The surface this antibody Fv covers has two parts: a polar, charged helical stretch, and a set of strands rich in glycine and small or nonpolar side chains. It belongs to a secreted protein from the Leotiomyceta fungi. Measurements have no part here, as every structure and outcome is computed.

Target sequence: MRYLSVCLFLVAGLTVVNGQYFCNAGTHDPTLSCAKGQYVYCCDSPSNTDSDPSRKQGFPTWRKCGNQGLACTVKNRAGGPLIGSATCC

Starting design: VH: QVQLVQSGGEVKKPGASVKVSCKASGYNFTYGTISWVRQAPGQGLEWMGWINPNSGKTNYEQKFQGRVTMTTDTSTGTAYMELRSLTSDDTAVYYCARSESYFFIPYIGSAMDVWGQGTTVTVSS VL: DIQLTQSPDSLAVSLGERATINCKSSQSLLNSILKYDSLAWYQQKPGQPPKLLIYWAAYRASGVPDRFSGSGSGTDFTLTISSLQAEDVAVYYCQQYLSKPLTFGGGTKVDIK

The predicted pose of the binder on its target:
């Protein structure tokens, strides 16, 4: 059971999701406050990055993460946006 | 290779129902939202609705609300579209198409990057 | 609902010449969070499904030749084929994905003159 933190989704209006994600080198989300020692990255799920090489290129770094915020983008090699979630990691 | 492979064409009588399948392969089925788009003979493209295979949540275009049901079977990677109470106006090619979707974010639209081959449904009396 | 109007309905262009297709939206297609225009272009050849050419108004999908380009913003968008080839004879559709319901333009048929 991962409920130890999950049952209180509504404490701050943001869902606390502990998990493993693939992320870029950093991003900005003014609505997201991270725990001490964490920073904001643009992240995608392992299932998405395993399914799509361009997403793996845009979200290359495995991280353990917590709180998630709003949509963010990284750029693919053609300069087009890949959409992720802002995440404290 | 990412593919969407649809079930074969069907001939139906007015008042019947049709259920079209769309088998995904070459990617994690929960990666993308599946839209259904139809095209009547000689006409343009008409969006019918979409389903998020991760959540099961659907959104139907208003003219199909009450007549259409979109479902998925994540164990087989298959999306389904059932259209009920058919009339001759429903004669069309029906396509499934994938768009990117996100795990935690409400609908953020994206282009349809992979399309099925189409399923011809003919409704004749 | 967001309506998309394509012009012209059809056009004939000599081989190797430029083809220009317009798509006008009834409201802005700018996604306020992402700051990109939510517009795609598709090519459909007879008997085939649509094929994605351009996404976010200006970005070529993988494998699309660089003679295809998208431009425009807000409400006015253009698909340009810089040097028409025989295999480019098709119907072209714009499509918005800013909001439900998703809508397509009426299509533009491109033929060789």
């Amino acid at each position: 059971m991962r409920y130890l933190s999950v049952c209180l989704f509504l404490v701050a209006g943001l869902t606390v999701v502990n998990g493993q994600y693939f992320c870029n080198a950093g991003t900005h989300d003014p609505t997201l406050s991270c725990a001490k020692g964490q920073y904001v990255y643009c992240c995608d799920s392992p299932s998405n990055t395993d399914s799509d090489p361009s997403r793996k290129q845009g979200f290359p770094t495995w991280r353990k993460c917590g709180n998630q915020g709003l949509a963010c983008t990284v750029k693919n090699r053609a300069g087009g946006p890949l959409i992720g979630s802002a995440t404290c990691c | 290779q990412v593919q969407l492979v649809q079930s074969g064409g069907e001939v139906k009588k007015p008042g019947a129902s049709v259920k079209v399948s769309c088998k995904a392969s070459g990617y994690n089925f929960t990666y993308g939202t599946i839209s259904w788009v139809r095209q009547a003979p000689g006409q343009g493209l008409e969006w019918m609705g979409w389903i998020n295979p991760n959540s099961g949540k659907t959104n139907y275009e208003q003219k199909f609300q009450g007549r259409v049901t979109m479902t998925t079977d994540t164990s087989t990677g298959t999306a389904y579209m059932e259209l009920r109470s058919l009339t001759s106006d429903d004669t069309a090619v029906y396509y499934c198409a994938r768009s990117e979707s996100y795990f935690f974010i409400p609908y953020i639209g994206s282009a349809m990057d992979v399309w099925g081959q189409g399923t011809t449904v003919t409704v004749s009396s | 609902d967001i309506q998309l109007t394509q012009s012209p309905d059809s056009l004939a262009v000599s081989l190797g010449e430029r083809a220009t297709i317009n798509c006008k939206s009834s409201q802005s297609l700018l996604n306020s969070i992402l700051k990109y225009d939510s517009l795609a272009w598709y090519q459909q050849k007879p008997g085939q499904p649509p094929k994605l050419l351009i996404y976010w108004a200006a970005y070529r999908a993988s494998g699309v030749p660089d003679r295809f380009s998208g431009s425009g913003s807000g409400t006015d968008f253009t698909l340009t084929i810089s040097s028409l080839q025989a295999e480019d004879v098709a119907v072209y559709y714009c499509q918005q994905y800013l909001s439900k319901p998703l809508t397509f333009g009426g299509g533009t048929k491109v033929d060789i003159k």

Numbering runs sequentially along each chain, without an antibody numbering scheme. Binder residues are marked VH or VL, and unmarked residues are the target's. At the start, VH Tyr31 lies against Asn48 and Arg55, while VH Tyr102 spans Arg55 and Ile83. VL aromatics gather around Pro81. Each round is compared with the working design, the best so far.

Q: What do the replacements VL I33L in CDR-L1 and VL W56F in CDR-L2 do?

A: Predicted binding is improved, and both enter the working design. VL Ile33 only grazes Ala71, whereas leucine packs against Leu70. VL Phe56 keeps the tryptophan's contact with Pro81 and adds Ile83. VL Tyr55 trades its hydrogen bond to Asn76 for packing on Pro81, and VH Ile108 meets Ala71. A closer nonpolar fit probably helps, though neither replacement can be credited alone.

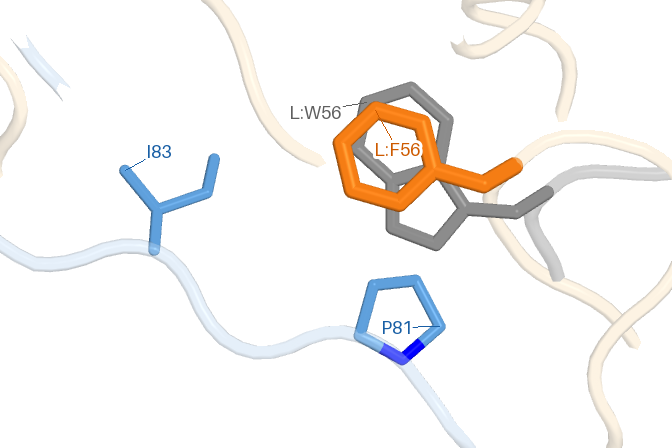
VL W56F beside Pro81 and Ile83, with the old side chain gray, the new one orange and target residues blue. In every panel, a dashed line is a polar contact in that particular model; the text counts only contacts that most of the models share.

Q: How do VH G26L and Y31N in CDR-H1 fare with VH Y102L in CDR-H3?

A: They are expected to reduce affinity and are dropped. In the working design, VH Gly26 brushes Ser51, VH Tyr31 rests on Asn48 and VH Tyr102 on Ile83. The variant cannot be placed reliably, so lost packing from the two rings is only a possible cause.

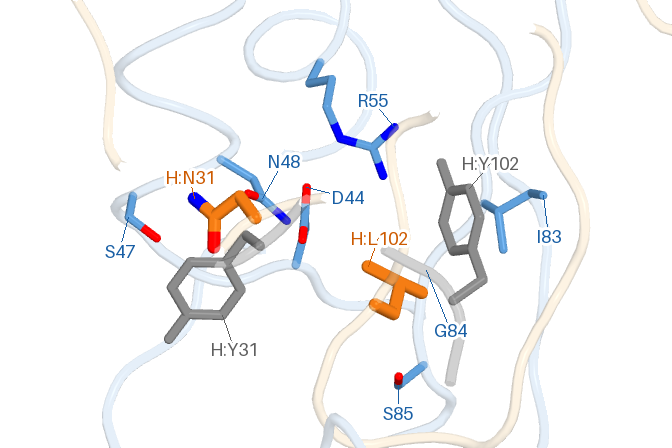
VH Y102L and Y31N, laid onto the earlier pose, near Asn48, Arg55 and Ile83.

Q: What about VL Y55F in the framework, with VL F56P and Y59N in CDR-L2?

A: The variant is far inferior by the score. All three original rings touch Pro81, with VL Phe56 also reaching Ile83 and VL Tyr59 covering Gly79 and Gly80. No dependable pose emerges. Removing two rings may dismantle this cluster, and proline may also distort the loop.

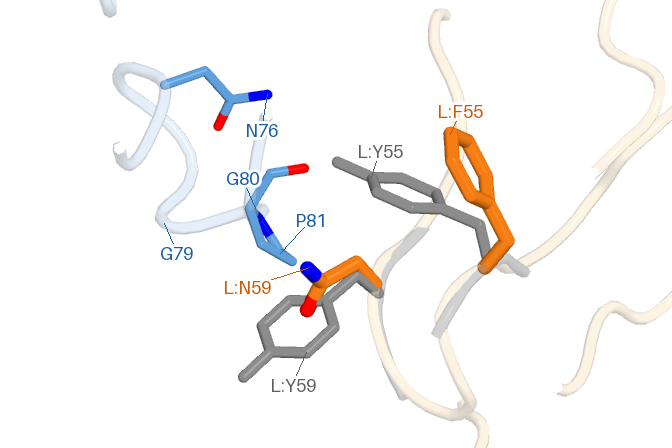
VL Y59N and Y55F, laid onto the earlier pose, near Asn76, Gly79, Gly80 and Pro81.

Q: What follows from VH F104A in CDR-H3 plus VL Y59Q?

A: Predicted binding is greatly reduced. VH Phe104 packs against Ala71 and Ser85 in the working design. Alanine has much less reach, and glutamine lacks the broad face that VL Tyr59 lays over Gly79 to Pro81. With the new pose uncertain, either loss could be responsible.

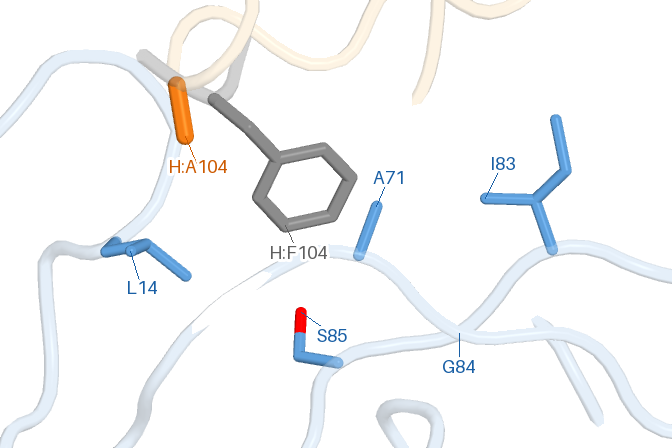
VH F104A, laid onto the earlier pose, near Ala71, Ile83 and Ser85.

Q: How does the design respond to VH G26D, VH I108L in CDR-H3 and VL Y59K?

A: These are expected to reduce affinity sharply. Charges replace VH Gly26 near Ser51 and VL Tyr59 on the glycine-proline stretch, while the side chain touching Ala71 changes shape. The modelled placement is unreliable, but lysine seems a poor match for a stretch with no acidic side chain.

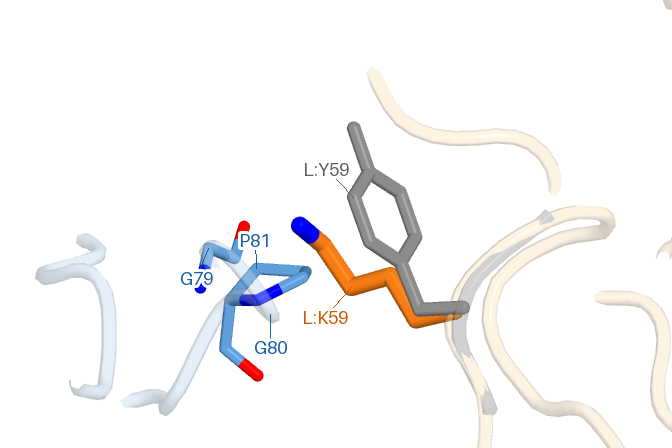
VL Y59K, laid onto the earlier pose, beside Gly79, Gly80 and Pro81.

Q: What happens with VH Y102F and G109A, both in CDR-H3, and VL Y59W?

A: This variant is inferior by the score. VH Tyr102, which packs on Ile83, loses its hydroxyl, and VH Gly109, just touching Ile83, gains a methyl. Again the pose is uncertain. The setback is milder than in the earlier rounds that alter VL Tyr59, perhaps because tryptophan retains an aromatic face, though the accompanying replacements differ.

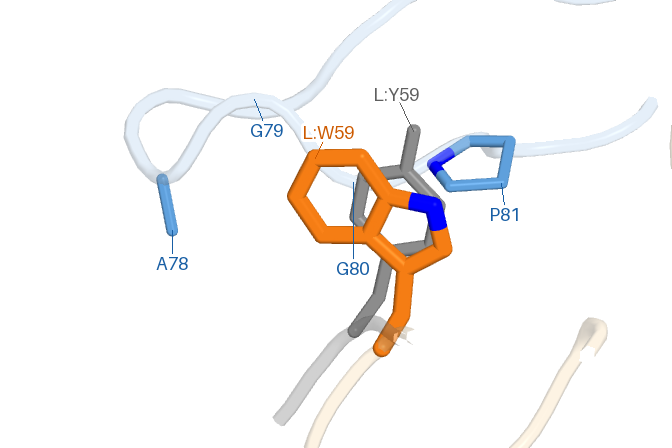
VL Y59W beside Ala78, Gly79, Gly80 and Pro81.

Q: And VH F104T together with VL Y59L?

A: Predicted binding is much reduced, so the working design remains that of round 1. The rings on Ala71 and Ser85 and on Gly79 to Pro81 both give way to branched side chains, and no trustworthy pose results. Leucine may be unable to mimic a flat ring, but its effect is not isolated.

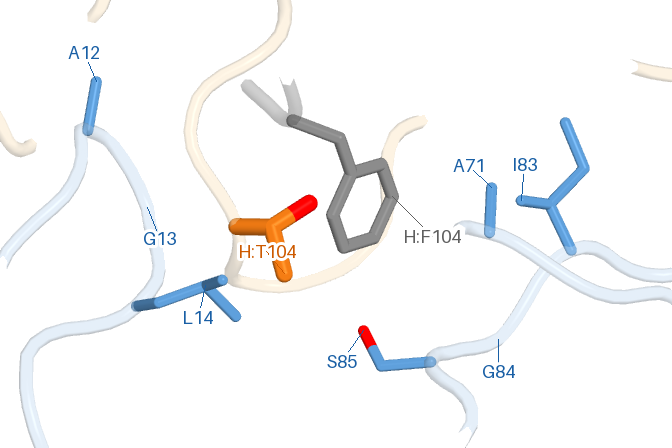
VH F104T, laid onto the earlier pose, near Ala71, Ile83 and Ser85.

Q: What comes of VH N28S in CDR-H1, VH Y31E and VH Y102R?

A: The trio is expected to enhance affinity and is carried forward. VH Tyr31 merely packs on Asn48, while glutamate also hydrogen bonds to Ser45, Ser47 and Asn48. VH Arg102 exchanges the tyrosine's packing on Ile83 for a salt bridge with Asp44. VH Ser28 loosens the contact with Ser47, and VL Tyr55 gains a bond to the Pro81 backbone. The new polar pairings apparently outweigh two like-charge approaches, VH Glu31 to Asp44 and VH Arg102 to Arg55.

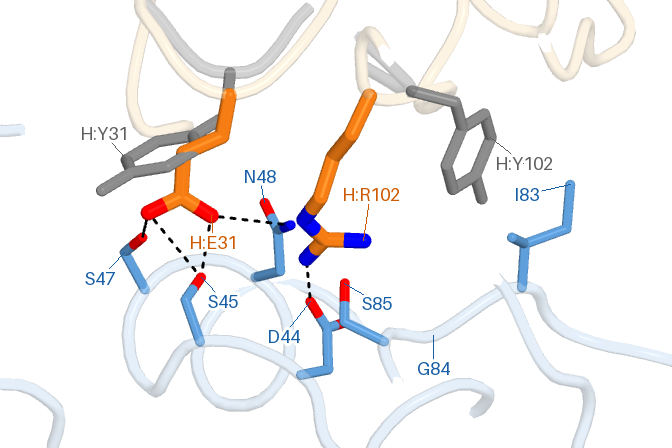
VH Y31E and Y102R near Asp44, Ser45, Ser47, Asn48 and Ile83.

Q: What is the effect of VH E31Y with VH I108A?

A: Predicted binding is reduced. Tyrosine keeps the packing on Asn48 but forfeits the glutamate's hydrogen bonds, and alanine no longer reaches Ala71. VH Phe104 also leaves Ala71, and VL Leu34 leaves Ile83. New contacts from VH Arg102 to the Ile83 backbone and Gly84 seem not to compensate.

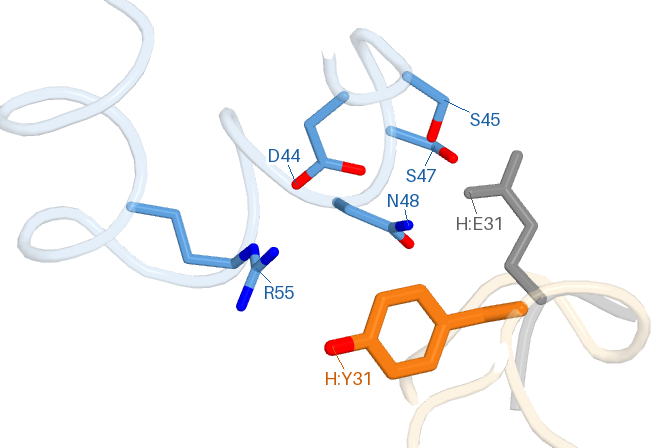
VH E31Y near Asp44, Ser45, Ser47, Asn48 and Arg55.

Q: How does VH E31Y do alongside VH G32A in CDR-H1 and VL F56W?

A: By the score, it is inferior to the working design. VH Tyr31 gives up the glutamate's hydrogen bonds but packs on Asn48, Ser51 and Arg55 and bonds to Arg55. VH position 32 has no steady contact either way, and VL Trp56 touches Pro81 and Ile83 as phenylalanine does. VL Leu34 loses Ile83 and VL Tyr55 its backbone bond, so disturbed VL contacts may contribute.

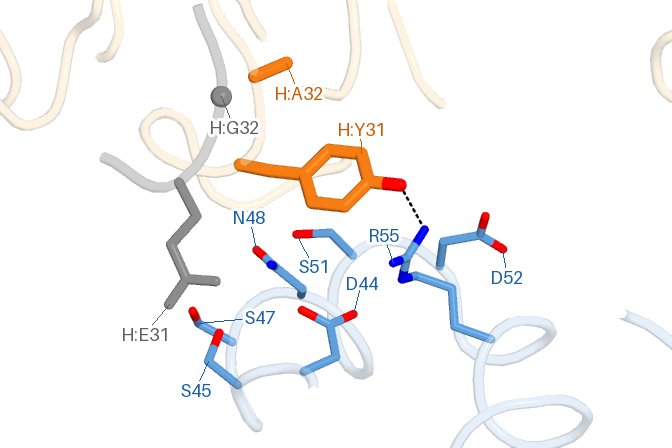
VH E31Y and G32A near Ser45, Ser47, Asn48, Ser51 and Arg55.

Q: What if VH E31Y is paired with VH F104E?

A: The pair is superior by the score and joins the working design. VH Tyr31 again exchanges the glutamate's bonds for a bond to Arg55, packing there and on Asn48. VH Phe104 has been covering Ala71, Ile83 and Ser85, whereas glutamate makes no lasting contact. Its neighbour VH Phe103 now packs on Ala71, Ile83 and Gly84. This handover suggests that the patch suits a ring from either position.

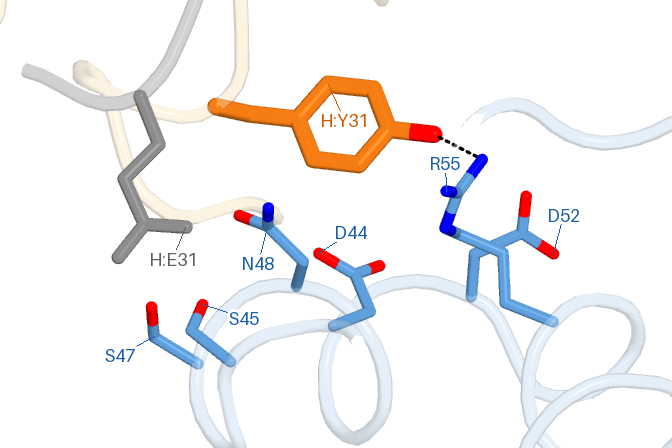
VH E31Y near Ser45, Ser47, Asn48 and Arg55.

Q: Where do VH S28N, VH Y31E and VH S55A in CDR-H2 lead?

A: Predicted binding is improved, and all three are kept. VH Glu31 bonds to Ser45 and Ser47 in place of the tyrosine's contacts with Asn48 and Arg55, and VH Arg102 gains a bond to the Ile83 backbone. However, VH Asn28 only skims Ser47 where serine has a backbone bond to Ser51, and VH Glu100 loses its salt bridge with Arg55. VH position 55 has no steady contact before or after. These mixed changes do not clearly explain the gain.

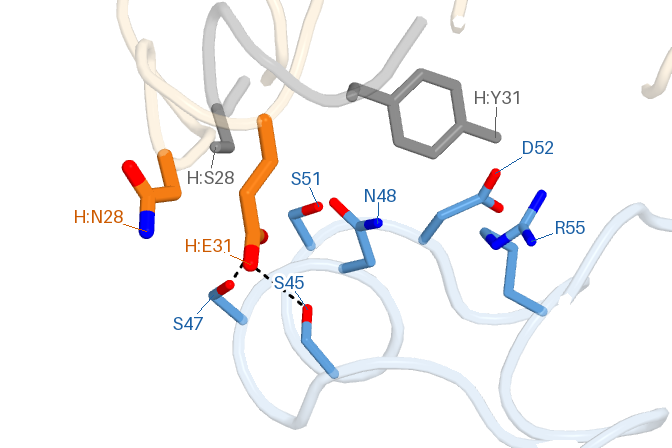
VH Y31E and S28N near Ser45, Ser47, Asn48, Ser51 and Arg55.

Q: What do VH R102F and VL Y59T bring?

A: A large reduction in affinity is expected. Phenylalanine can form neither the arginine's salt bridge with Asp44 nor its side-chain hydrogen bonds, and threonine offers little surface to Gly79 through Pro81. Both could matter, but the variant has no reliable pose to examine.

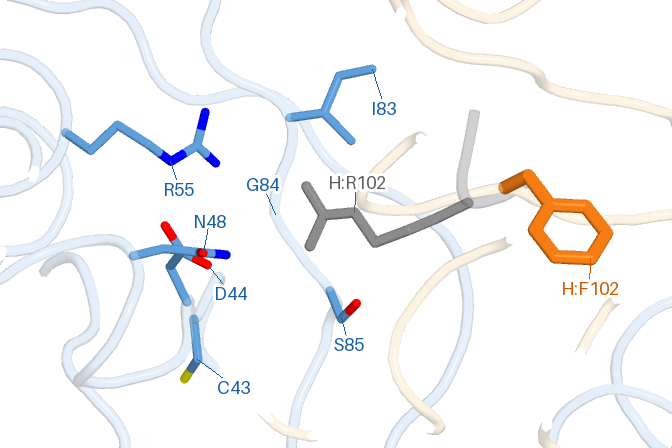
VH R102F near Asp44, Arg55 and Ile83.

Q: How about VH F103Y and P106R in CDR-H3, with VL L33S?

A: This variant is markedly inferior by the score. VH Tyr103 retains Ser85 but loses Ala71 and Ile83, and VL Ser33 loses the leucine's hold on Leu70 and Ala71. VH Arg106, like the proline, hardly meets Leu70. Although VH Glu100 regains its salt bridge with Arg55, the added polarity probably costs too much nonpolar packing.

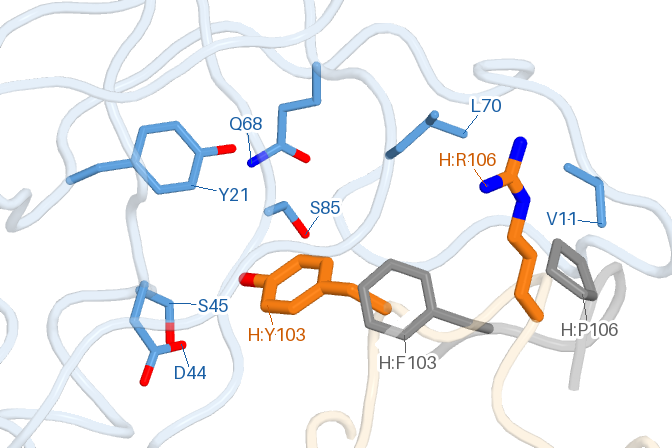
VH F103Y and P106R, with the old binder laid onto the new pose, near Leu70 and Ser85.

Q: What results from VH R102Y and VL L33I?

A: Predicted binding is reduced, and neither is kept. VH Tyr102 abandons Asp44 and the Ile83 backbone and only brushes Met1. VL Ile33 grazes Ala71 where leucine packs on both Leu70 and Ala71. VH Asn28 gains a bond to Ser47, apparently too little to offset these losses.

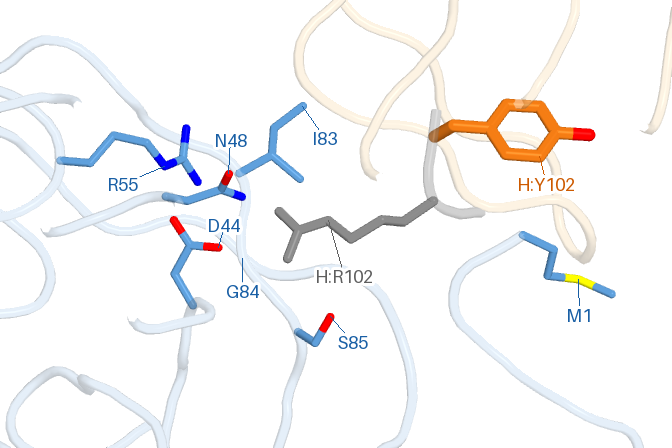
VH R102Y near Met1, Asp44, Arg55 and Ile83.

The best design overall comes from round 12. It carries VH Y31E, S55A, Y102R and F104E with VL I33L and W56F. It is far superior to the start by the score, and its interface is predicted with confidence.

Final design: VH: QVQLVQSGGEVKKPGASVKVSCKASGYNFTEGTISWVRQAPGQGLEWMGWINPNAGKTNYEQKFQGRVTMTTDTSTGTAYMELRSLTSDDTAVYYCARSESRFEIPYIGSAMDVWGQGTTVTVSS VL: DIQLTQSPDSLAVSLGERATINCKSSQSLLNSLLKYDSLAWYQQKPGQPPKLLIYFAAYRASGVPDRFSGSGSGTDFTLTISSLQAEDVAVYYCQQYLSKPLTFGGGTKVDIK

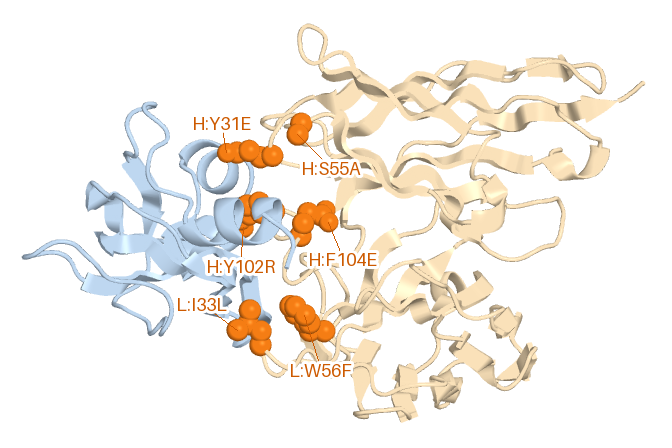
The whole final complex, with the target pale blue, the binder pale orange and side chains that differ from the start as orange spheres.

On the polar side of this target, the predictions favor arginine at VH 102, pairing with Asp44 and bonding to the Ile83 backbone. Glutamate at VH 31 suits Ser45 and Ser47, although tyrosine facing Arg55 is workable in some combinations.

On the strands, they favor nonpolar packing: VH Phe103 on Ala71, Ile83 and Ser85, VH Ile108 on Ala71, and VL Leu33 and Leu34 along Leu70 to Thr73. Around Pro81 they favor the rings of VL Tyr36, Tyr55, Phe56 and Tyr59. Every variant lacking VL Tyr59 fares worse, most of them greatly, though each has other replacements too. The changes to avoid, by these predictions, are stripping rings from the glycine-proline stretch, shrinking or adding polarity to side chains on Leu70 and Ala71, and giving up the charged partner for Asp44.